Engineer: The target is a cytochrome c from Burkholderiales, possibly a single domain of it: MKKIATALLVAALLPLPLQAQETAENLVAGMRKAEMTYKELMTLMGKSIGMMQEGVLTHNREMVEQGANFIFTHPAPNHSPWAIMKPEDQAGFKQALVTYDKVLDENTKDILKATRSRDWMAATGALSQLQVSCVSCHAQWKDKAQKWPAPLR

The starting design is an 83-residue minibinder: DDDDEEDLRLFSFLLNMAKYFPDEEIAEIVARNFRKEFLSVVKSSDNPEVREIARKFLIFFKKNHPNIYKKYFGKKVDEFLDD

The two are predicted to dock like this:
């Protein structure tokens, strides 16, 4: 579970600019760290979406919930995610990481809500919105990624 | 408790992903990136459900991805499976 959402409720007790600005560094520091690269993380997130699609079509709550929970609680990669970008693109990509982390949290919460109520029409709609979020970030940033760290040995 | 519930959820997910996507690339990513979690559970968990799902995962890998199993788990966990 990410601790960032809880910290936002306490923001009034801290200097507003620091607490109101979620940085990519703070976001990553609050995540469980994995030994995977960013590319490997994206591969597993894509496979999770595939499992959720099958789950929605077959009314399998467990498959949908497992995939949504993985995306919601995904670990941080073993390197700074922005290291895949040229220096001049890193600041914009860091801001995108913060924005899309919030968007993906909301998308997965909507999927979980629909799935728990067995509302498969709402579930497929929420899953589609998650895919739009993924594609939107990729449309802006995927072609700019040029430095792909090798997996750890 | 809460750590056990998270472990069950994670290992069930990883087993299902490896079953639905039998590609060696996916198996390698899963084994390498969650190796530490599996080794910790195998060596120290006293929850039988957690140990059983971790055992099922390792048996699946030993059978279906033996080179990856040998690379990331191997003899460190073989005694756990042979009991």

How does it sit?

Analyst: Nothing here is measured in a binding experiment; all structures and outcomes are computed predictions. The binder leans on its first two helices. From helix 1, Phe13 rests against target Ser48, Met51, Gln66 and Phe70, and Asn16 hydrogen-bonds to target Gln66. Binder Met17 and the loop residue Phe21 cover target Lys47 and Met51, while binder Tyr20 touches target Met63.

From helix 2, Ile26 meets target Lys47, and Ile29 lies on target Glu40, Thr43 and Leu44. Binder Asn33 and Phe34 touch target Met36. Salt bridges join binder Arg32 to target Glu40, binder Arg35 and Lys36 to target Glu35, and binder Glu37 to target Arg32.

Engineer: Should I expect Y20K/F21Y to boost binding?

Analyst: Yes, a large boost is predicted, and this variant becomes the working design. At the end of binder helix 1, Lys20 trades the tyrosine's contact with target Met63 for a salt bridge to target Glu54. Tyr21 covers target Lys47 and Met51 as the phenylalanine did, but carries a hydroxyl. Helix 2 also adjusts, losing contacts that include binder Lys36's salt bridge to target Glu35. The swaps arrive together, so neither can take the credit alone.

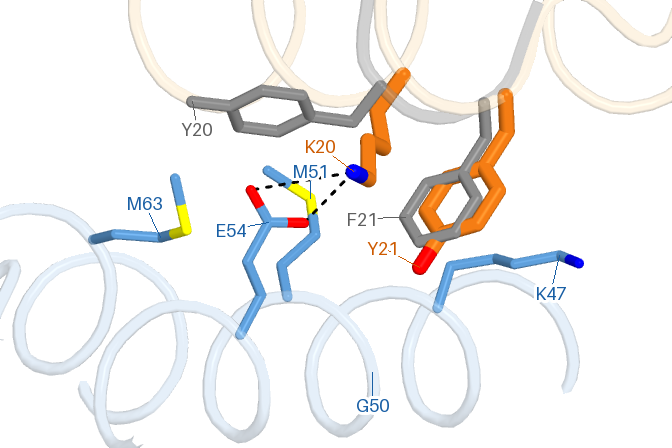
Y20K/F21Y beside target Lys47, Met51, Glu54 and Met63, with old side chains in gray, new ones in orange and target residues in blue. Throughout, dashed lines are the polar contacts of just the one model drawn; a bond that most other predictions lack is treated as absent in the text.

Engineer: Verdict on R9Y/Y21F?

Analyst: Strongly detrimental in the prediction, so the working design stays. Arg9, on binder helix 1, has no lasting contact, and tyrosine there only grazes target Asn69. Phe21 keeps the same target partners as Tyr21, Lys47 and Met51. These contacts don't explain the drop, which could come from either swap or both.

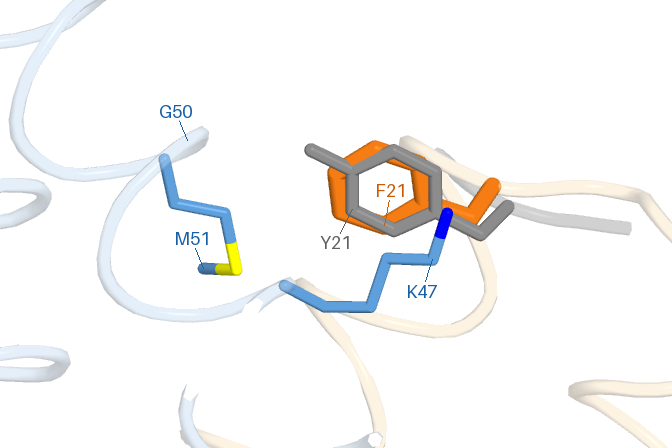
Y21F with target Lys47, Gly50 and Met51.

Engineer: Would moving to the M17F variant improve our hit against the target?

Analyst: No, a setback is predicted, and methionine stays. In the working design, binder Met17 lies against target Leu44, Lys47 and Met51. Phenylalanine keeps Leu44 and Lys47 but loses Met51, as does binder Tyr21, and new hydrogen bonds to the target backbone don't compensate. A rigid ring probably fits this spot less well than a flexible chain.

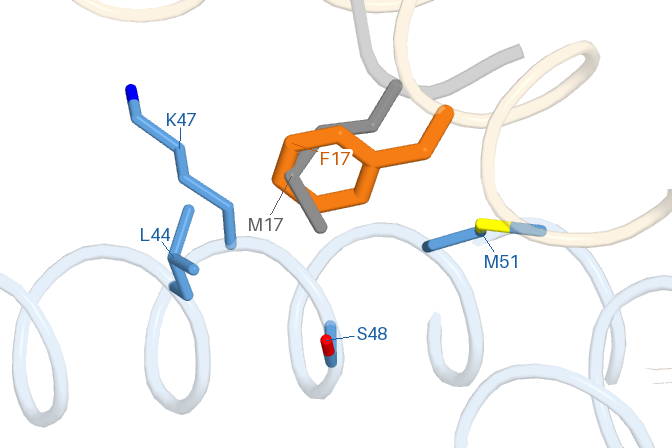
M17F with target Leu44, Lys47, Ser48 and Met51.

Engineer: Should I expect M17A to boost binding?

Analyst: No, expect a steep decline. Alanine loses target Leu44 and Lys47 and only brushes Met51. Its methyl group is presumably too small to fill the space that methionine occupies.

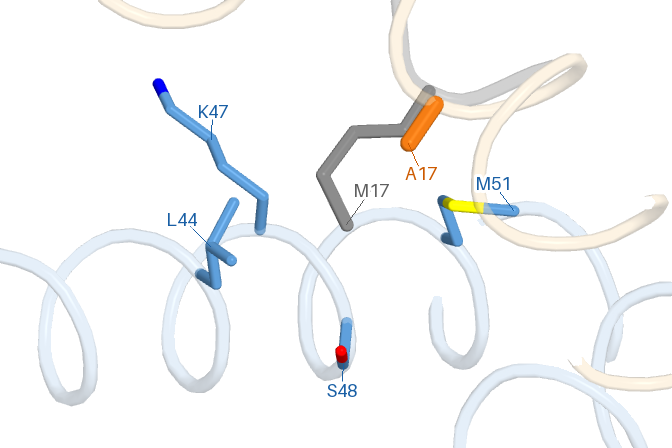
M17A with target Leu44, Lys47, Ser48 and Met51.

Engineer: Verdict on M17R?

Analyst: Predicted to be highly detrimental. The variant has no reliable modelled placement, so I can't describe new contacts. A plausible reading is that a positive charge is unwelcome between target Leu44 and Met51, right beside the target's own positive Lys47. Met17 remains.

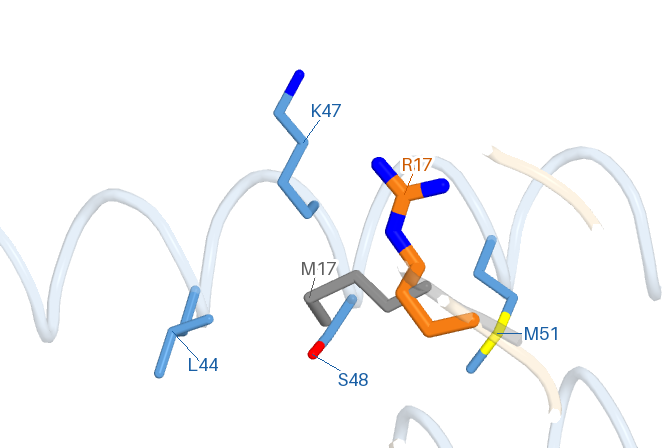
M17R with target Leu44, Lys47, Ser48 and Met51.

Engineer: Would switching to E25F improve our hit?

Analyst: No, it's a predicted setback, and we keep glutamate. Glu25, on binder helix 2, only skims target Thr43, and phenylalanine does little more, skimming Thr43 and Glu40. The swap may just replace a well-hydrated charge with an exposed hydrophobic ring that finds little to lie against.

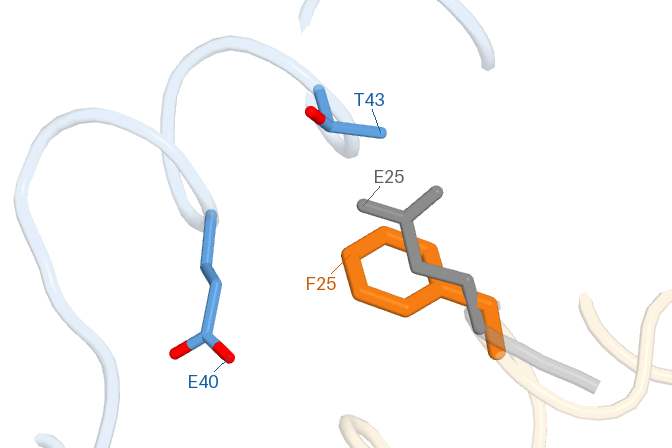
E25F with target Glu40 and Thr43.

Engineer: Should I expect N33S to boost binding?

Analyst: Yes, a boost is likely by the prediction, and Ser33 joins the working design. This helix 2 position faces a target loop. Asparagine hydrogen-bonds to the backbone of target Glu35 and rests against that residue. Serine keeps the bond but rests against target Met36. Elsewhere, binder Leu10 and Phe34 now reach target Phe70, and binder Ile29 regains target Thr43. The shorter side chain may let the surfaces settle closer while still satisfying the loop's backbone.

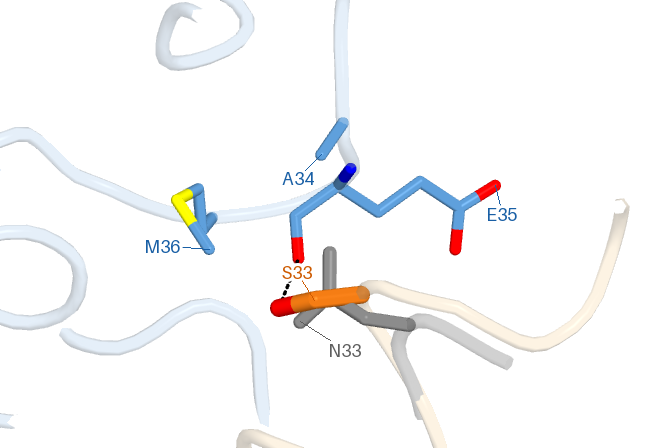
N33S with target Ala34, Glu35 and Met36.

Engineer: Verdict on S12K?

Analyst: Neutral in the prediction, so it isn't kept. Ser12, on binder helix 1, just grazes target Gln66. Lysine reaches target Glu62 for a salt bridge, while binder Ile29 slips off target Thr43. An exposed charge pair often earns little, since water already serves both partners well.

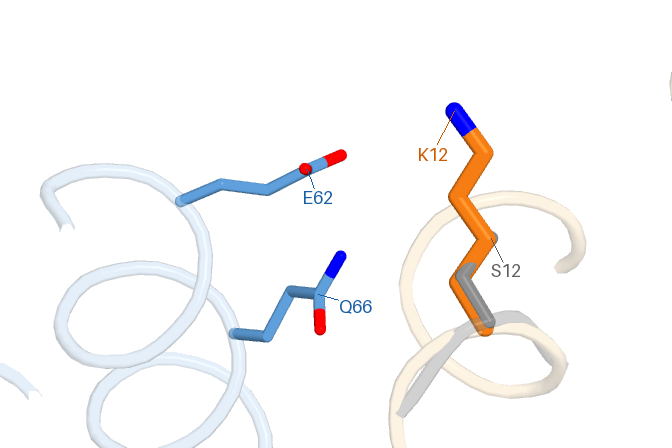
S12K with target Glu62 and Gln66.

Engineer: Would the N16F/I26F variant improve our hit?

Analyst: No, a major setback is predicted, and neither swap is kept. Binder Phe16 gives up asparagine's hydrogen bond to target Gln66 and lies on target Met51, Glu62 and Met63. Binder Phe26 adds target Leu44 to the Lys47 contact that isoleucine has. However, binder Phe13 loses target Gly67, Tyr21 loses target Met51, and Ile29 loses target Thr43. The added bulk may disturb the fit, though this variant can't say which ring is responsible.

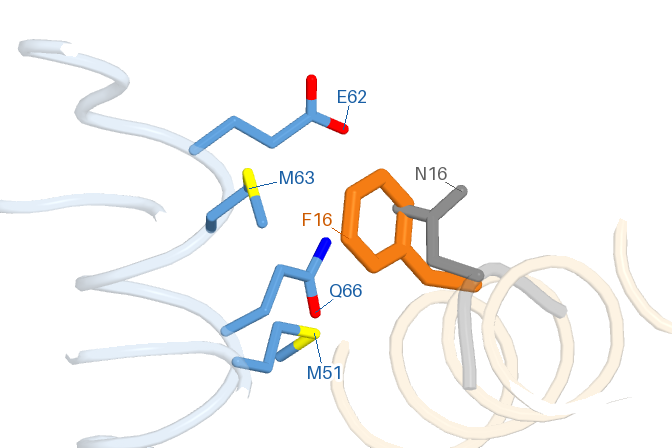
N16F with target Met51, Glu62, Met63 and Gln66.

Engineer: Should I expect N16F alone to boost binding?

Analyst: No, expect no change, so Asn16 stays. The ring replaces the hydrogen bond with packing against target Met51, Glu62, Met63 and Gln66. Meanwhile, binder Phe13 loses target Ser48 and Gly67, and binder Leu10 leaves target Phe70. Gains and losses seem to cancel. That points to I26F, alone or combined with Phe16, as the trouble in the previous variant.

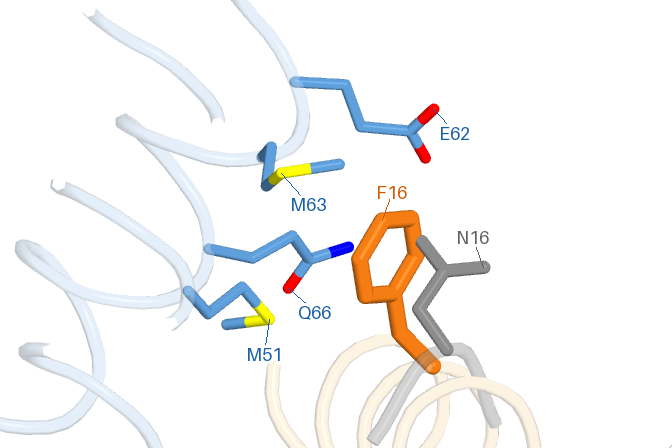
N16F with target Met51, Glu62, Met63 and Gln66.

Engineer: Verdict on E6K?

Analyst: Predicted neutral, and not carried forward. Neither glutamate nor lysine holds a contact from this early part of binder helix 1, so the reversed charge apparently has nothing to act on.

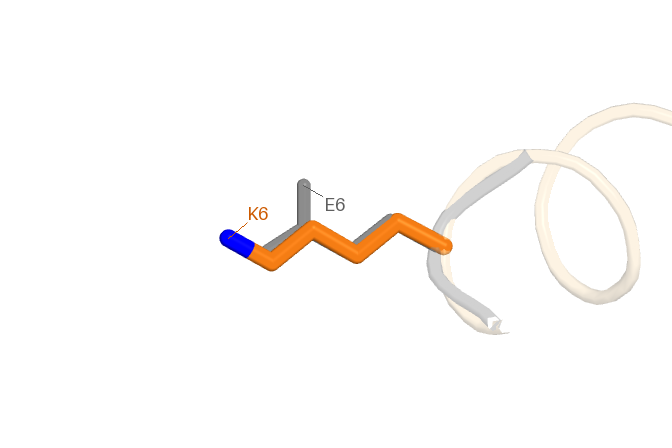
E6K, with no target residue near enough to draw.

Engineer: Would taking S12N/D82A improve our hit?

Analyst: No, the prediction is a lateral change, so the working design stands. Binder Asn12 brushes target Gln66 as lightly as serine does. Position 82, in the binder's tail, makes no lasting contact as aspartate or alanine.

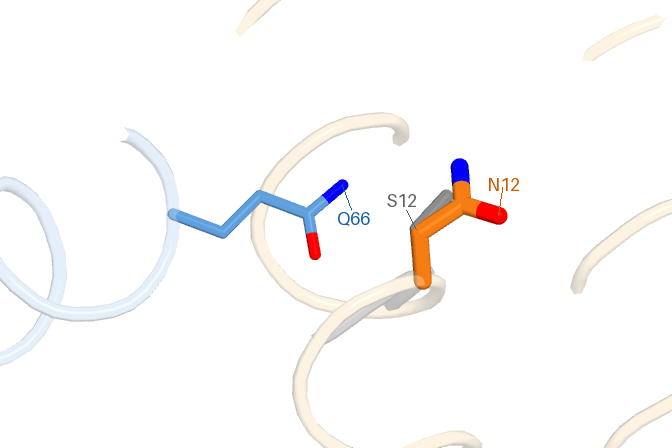
S12N with target Gln66.

Engineer: Should I expect E52S to boost binding?

Analyst: No, expect much the same, and Glu52 stays. It sits on binder helix 3, where neither side chain engages the target. Binder Ile29 again loses target Thr43, which suggests that contact is dispensable.

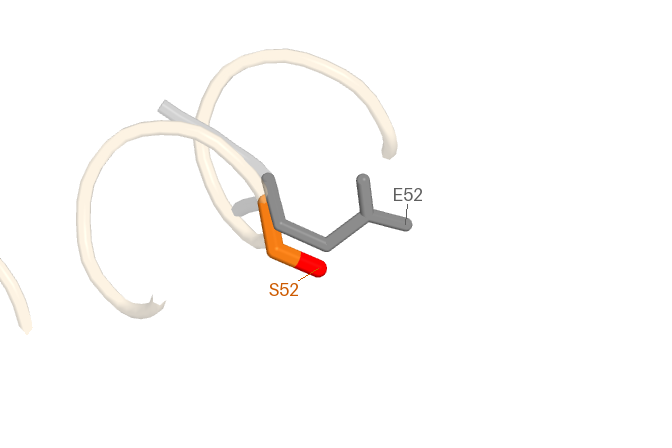
E52S, with no target residue near enough to draw.

Engineer: Verdict on D3E?

Analyst: Neutral as modelled, and not adopted. It lengthens an acidic side chain near the binder's N-terminus, where neither version has a steady hold on the target.

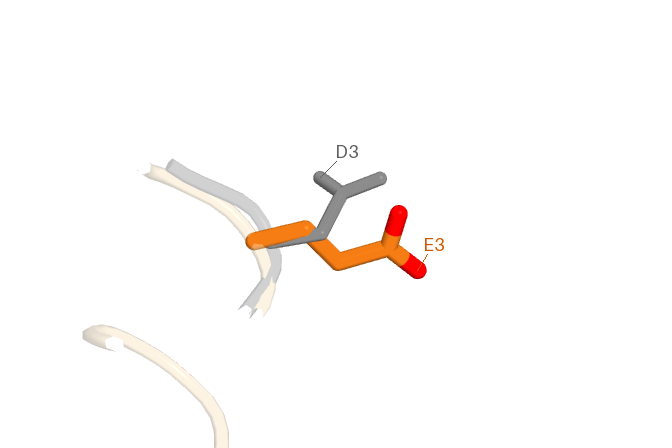
D3E, with no target residue near enough to draw.

Engineer: Would the M17V variant improve our hit?

Analyst: No, it's predicted to be a lateral move, so we keep Met17. Methionine at this stage touches target Lys47 and Met51, and valine retains only Met51. Binder Tyr21 loses target Met51, Ser33 bonds to target Glu35 through its backbone instead, and Phe34 shifts from target Phe70 to Ala34.

Valine is tolerated where alanine, phenylalanine and arginine are not, although those were compared before N33S. I infer that position 17 needs a medium-sized nonpolar side chain that sits properly against target Met51.

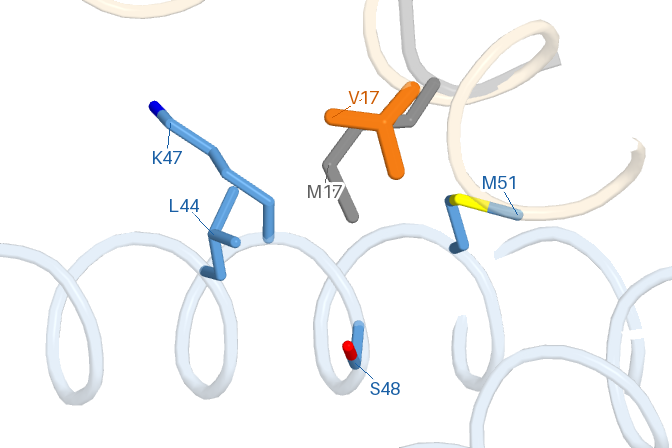
M17V with target Leu44, Lys47, Ser48 and Met51.

Engineer: Should I expect L14W to boost binding?

Analyst: No, expect a sharp decline, so leucine stays. Leu14, on binder helix 1, only just reaches target Phe70. Tryptophan presses against both Phe70 and target Leu44, but binder Leu10 loses Phe70, and binder Phe13 loses target Ser48 and Gly67. N16F alone has those same losses without a penalty, so they can't be the whole explanation. The large indole may simply crowd the middle of the interface.

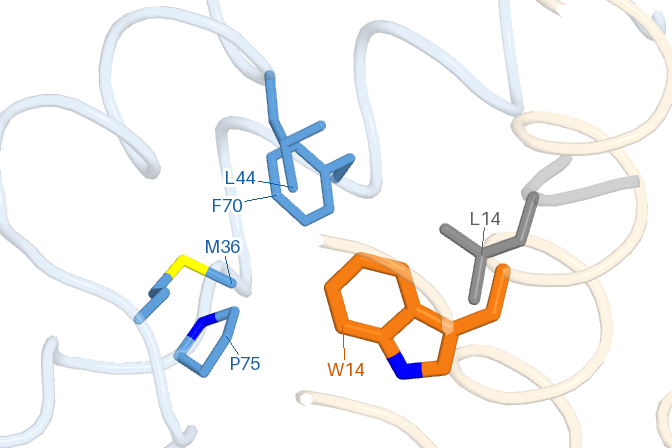
L14W with target Met36, Leu44, Phe70 and Pro75.

Engineer: Verdict on K20L?

Analyst: Neutral by the prediction, and Lys20 remains. Leucine gives up the salt bridge to target Glu54 and lies on target Met51. Binder Tyr21 trades its packing on Met51 for hydrogen bonds to the backbone of target Lys47 and Met51, and binder Leu10 loses target Phe70. The salt bridge therefore looks replaceable, which cautions against crediting it with the whole Y20K/F21Y gain.

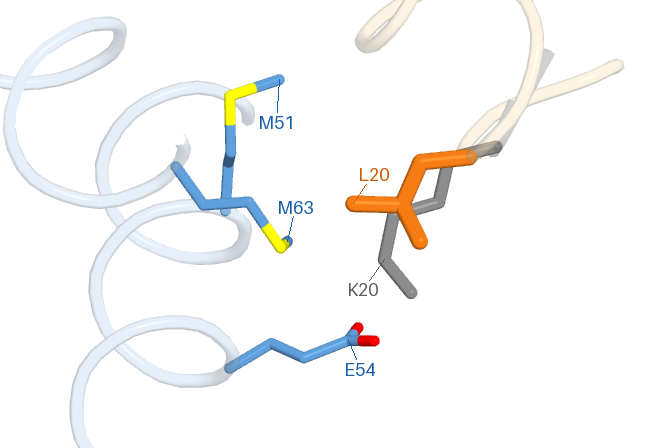
K20L with target Met51, Glu54 and Met63.

Engineer: Would moving to D3E/S12K improve our hit?

Analyst: No, a lateral change is predicted, and neither swap is kept. Binder Glu3 stays clear of the target. Binder Lys12 now only skims target Glu62 and Gln66, while binder Arg9 picks up target Asn69. The salt bridge seen with S12K alone doesn't recur, suggesting that it is a loose one.

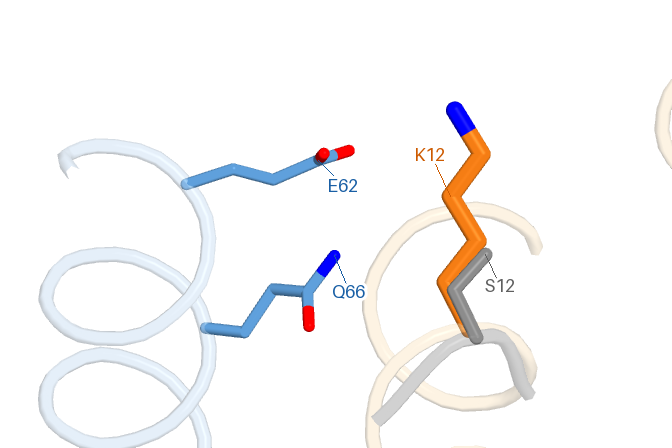
S12K with target Glu62 and Gln66.

Engineer: Which design comes out best overall?

Analyst: The one carrying Y20K/F21Y/N33S. It is predicted to bind far better than the starting design, and its interface is modelled with confidence. Its sequence is: DDDDEEDLRLFSFLLNMAKKYPDEEIAEIVARSFRKEFLSVVKSSDNPEVREIARKFLIFFKKNHPNIYKKYFGKKVDEFLDD

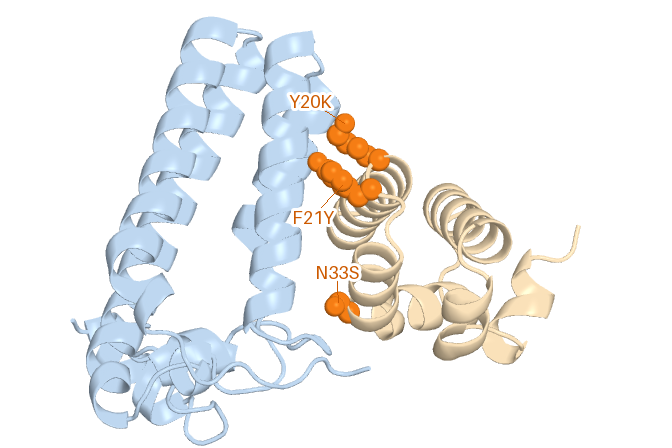
The whole final complex, with the target in pale blue, the binder in pale orange and the side chains that differ from the start as orange spheres.

Engineer: So what does this target want from a binder?

Analyst: The predictions favor closely fitted nonpolar side chains across the target's helical face. Binder Phe13 spans target Ser48, Met51, Gln66, Gly67 and Phe70, with Leu10 and Phe34 also on Phe70. Binder Met17 and Tyr21 cover target Lys47 and Met51, and Ile26 and Ile29 extend the packing along that target helix to Glu40. Position 17 does best with a medium-sized hydrophobic residue, methionine or valine.

Around that center, they favor a small hydrogen-bonding serine at binder position 33, facing the backbone of target Glu35. They also favor Tyr21 together with either Lys20, which reaches target Glu54, or Leu20, which reaches target Met51. Binder Asn16 bonds to target Gln66, though phenylalanine does about as well. Salt bridges from binder Arg32 to target Glu40 and from binder Glu37 to target Arg32 persist, but no variant tests them.

They argue against alanine, arginine or phenylalanine at binder position 17, tryptophan at 14, phenylalanine at 25, and the pairs N16F/I26F and R9Y/Y21F. The swaps tried at positions 3, 6, 12, 52 and 82 offer no predicted gain. On this surface, extra bulk and extra contacts appear to matter less than the right side-chain size.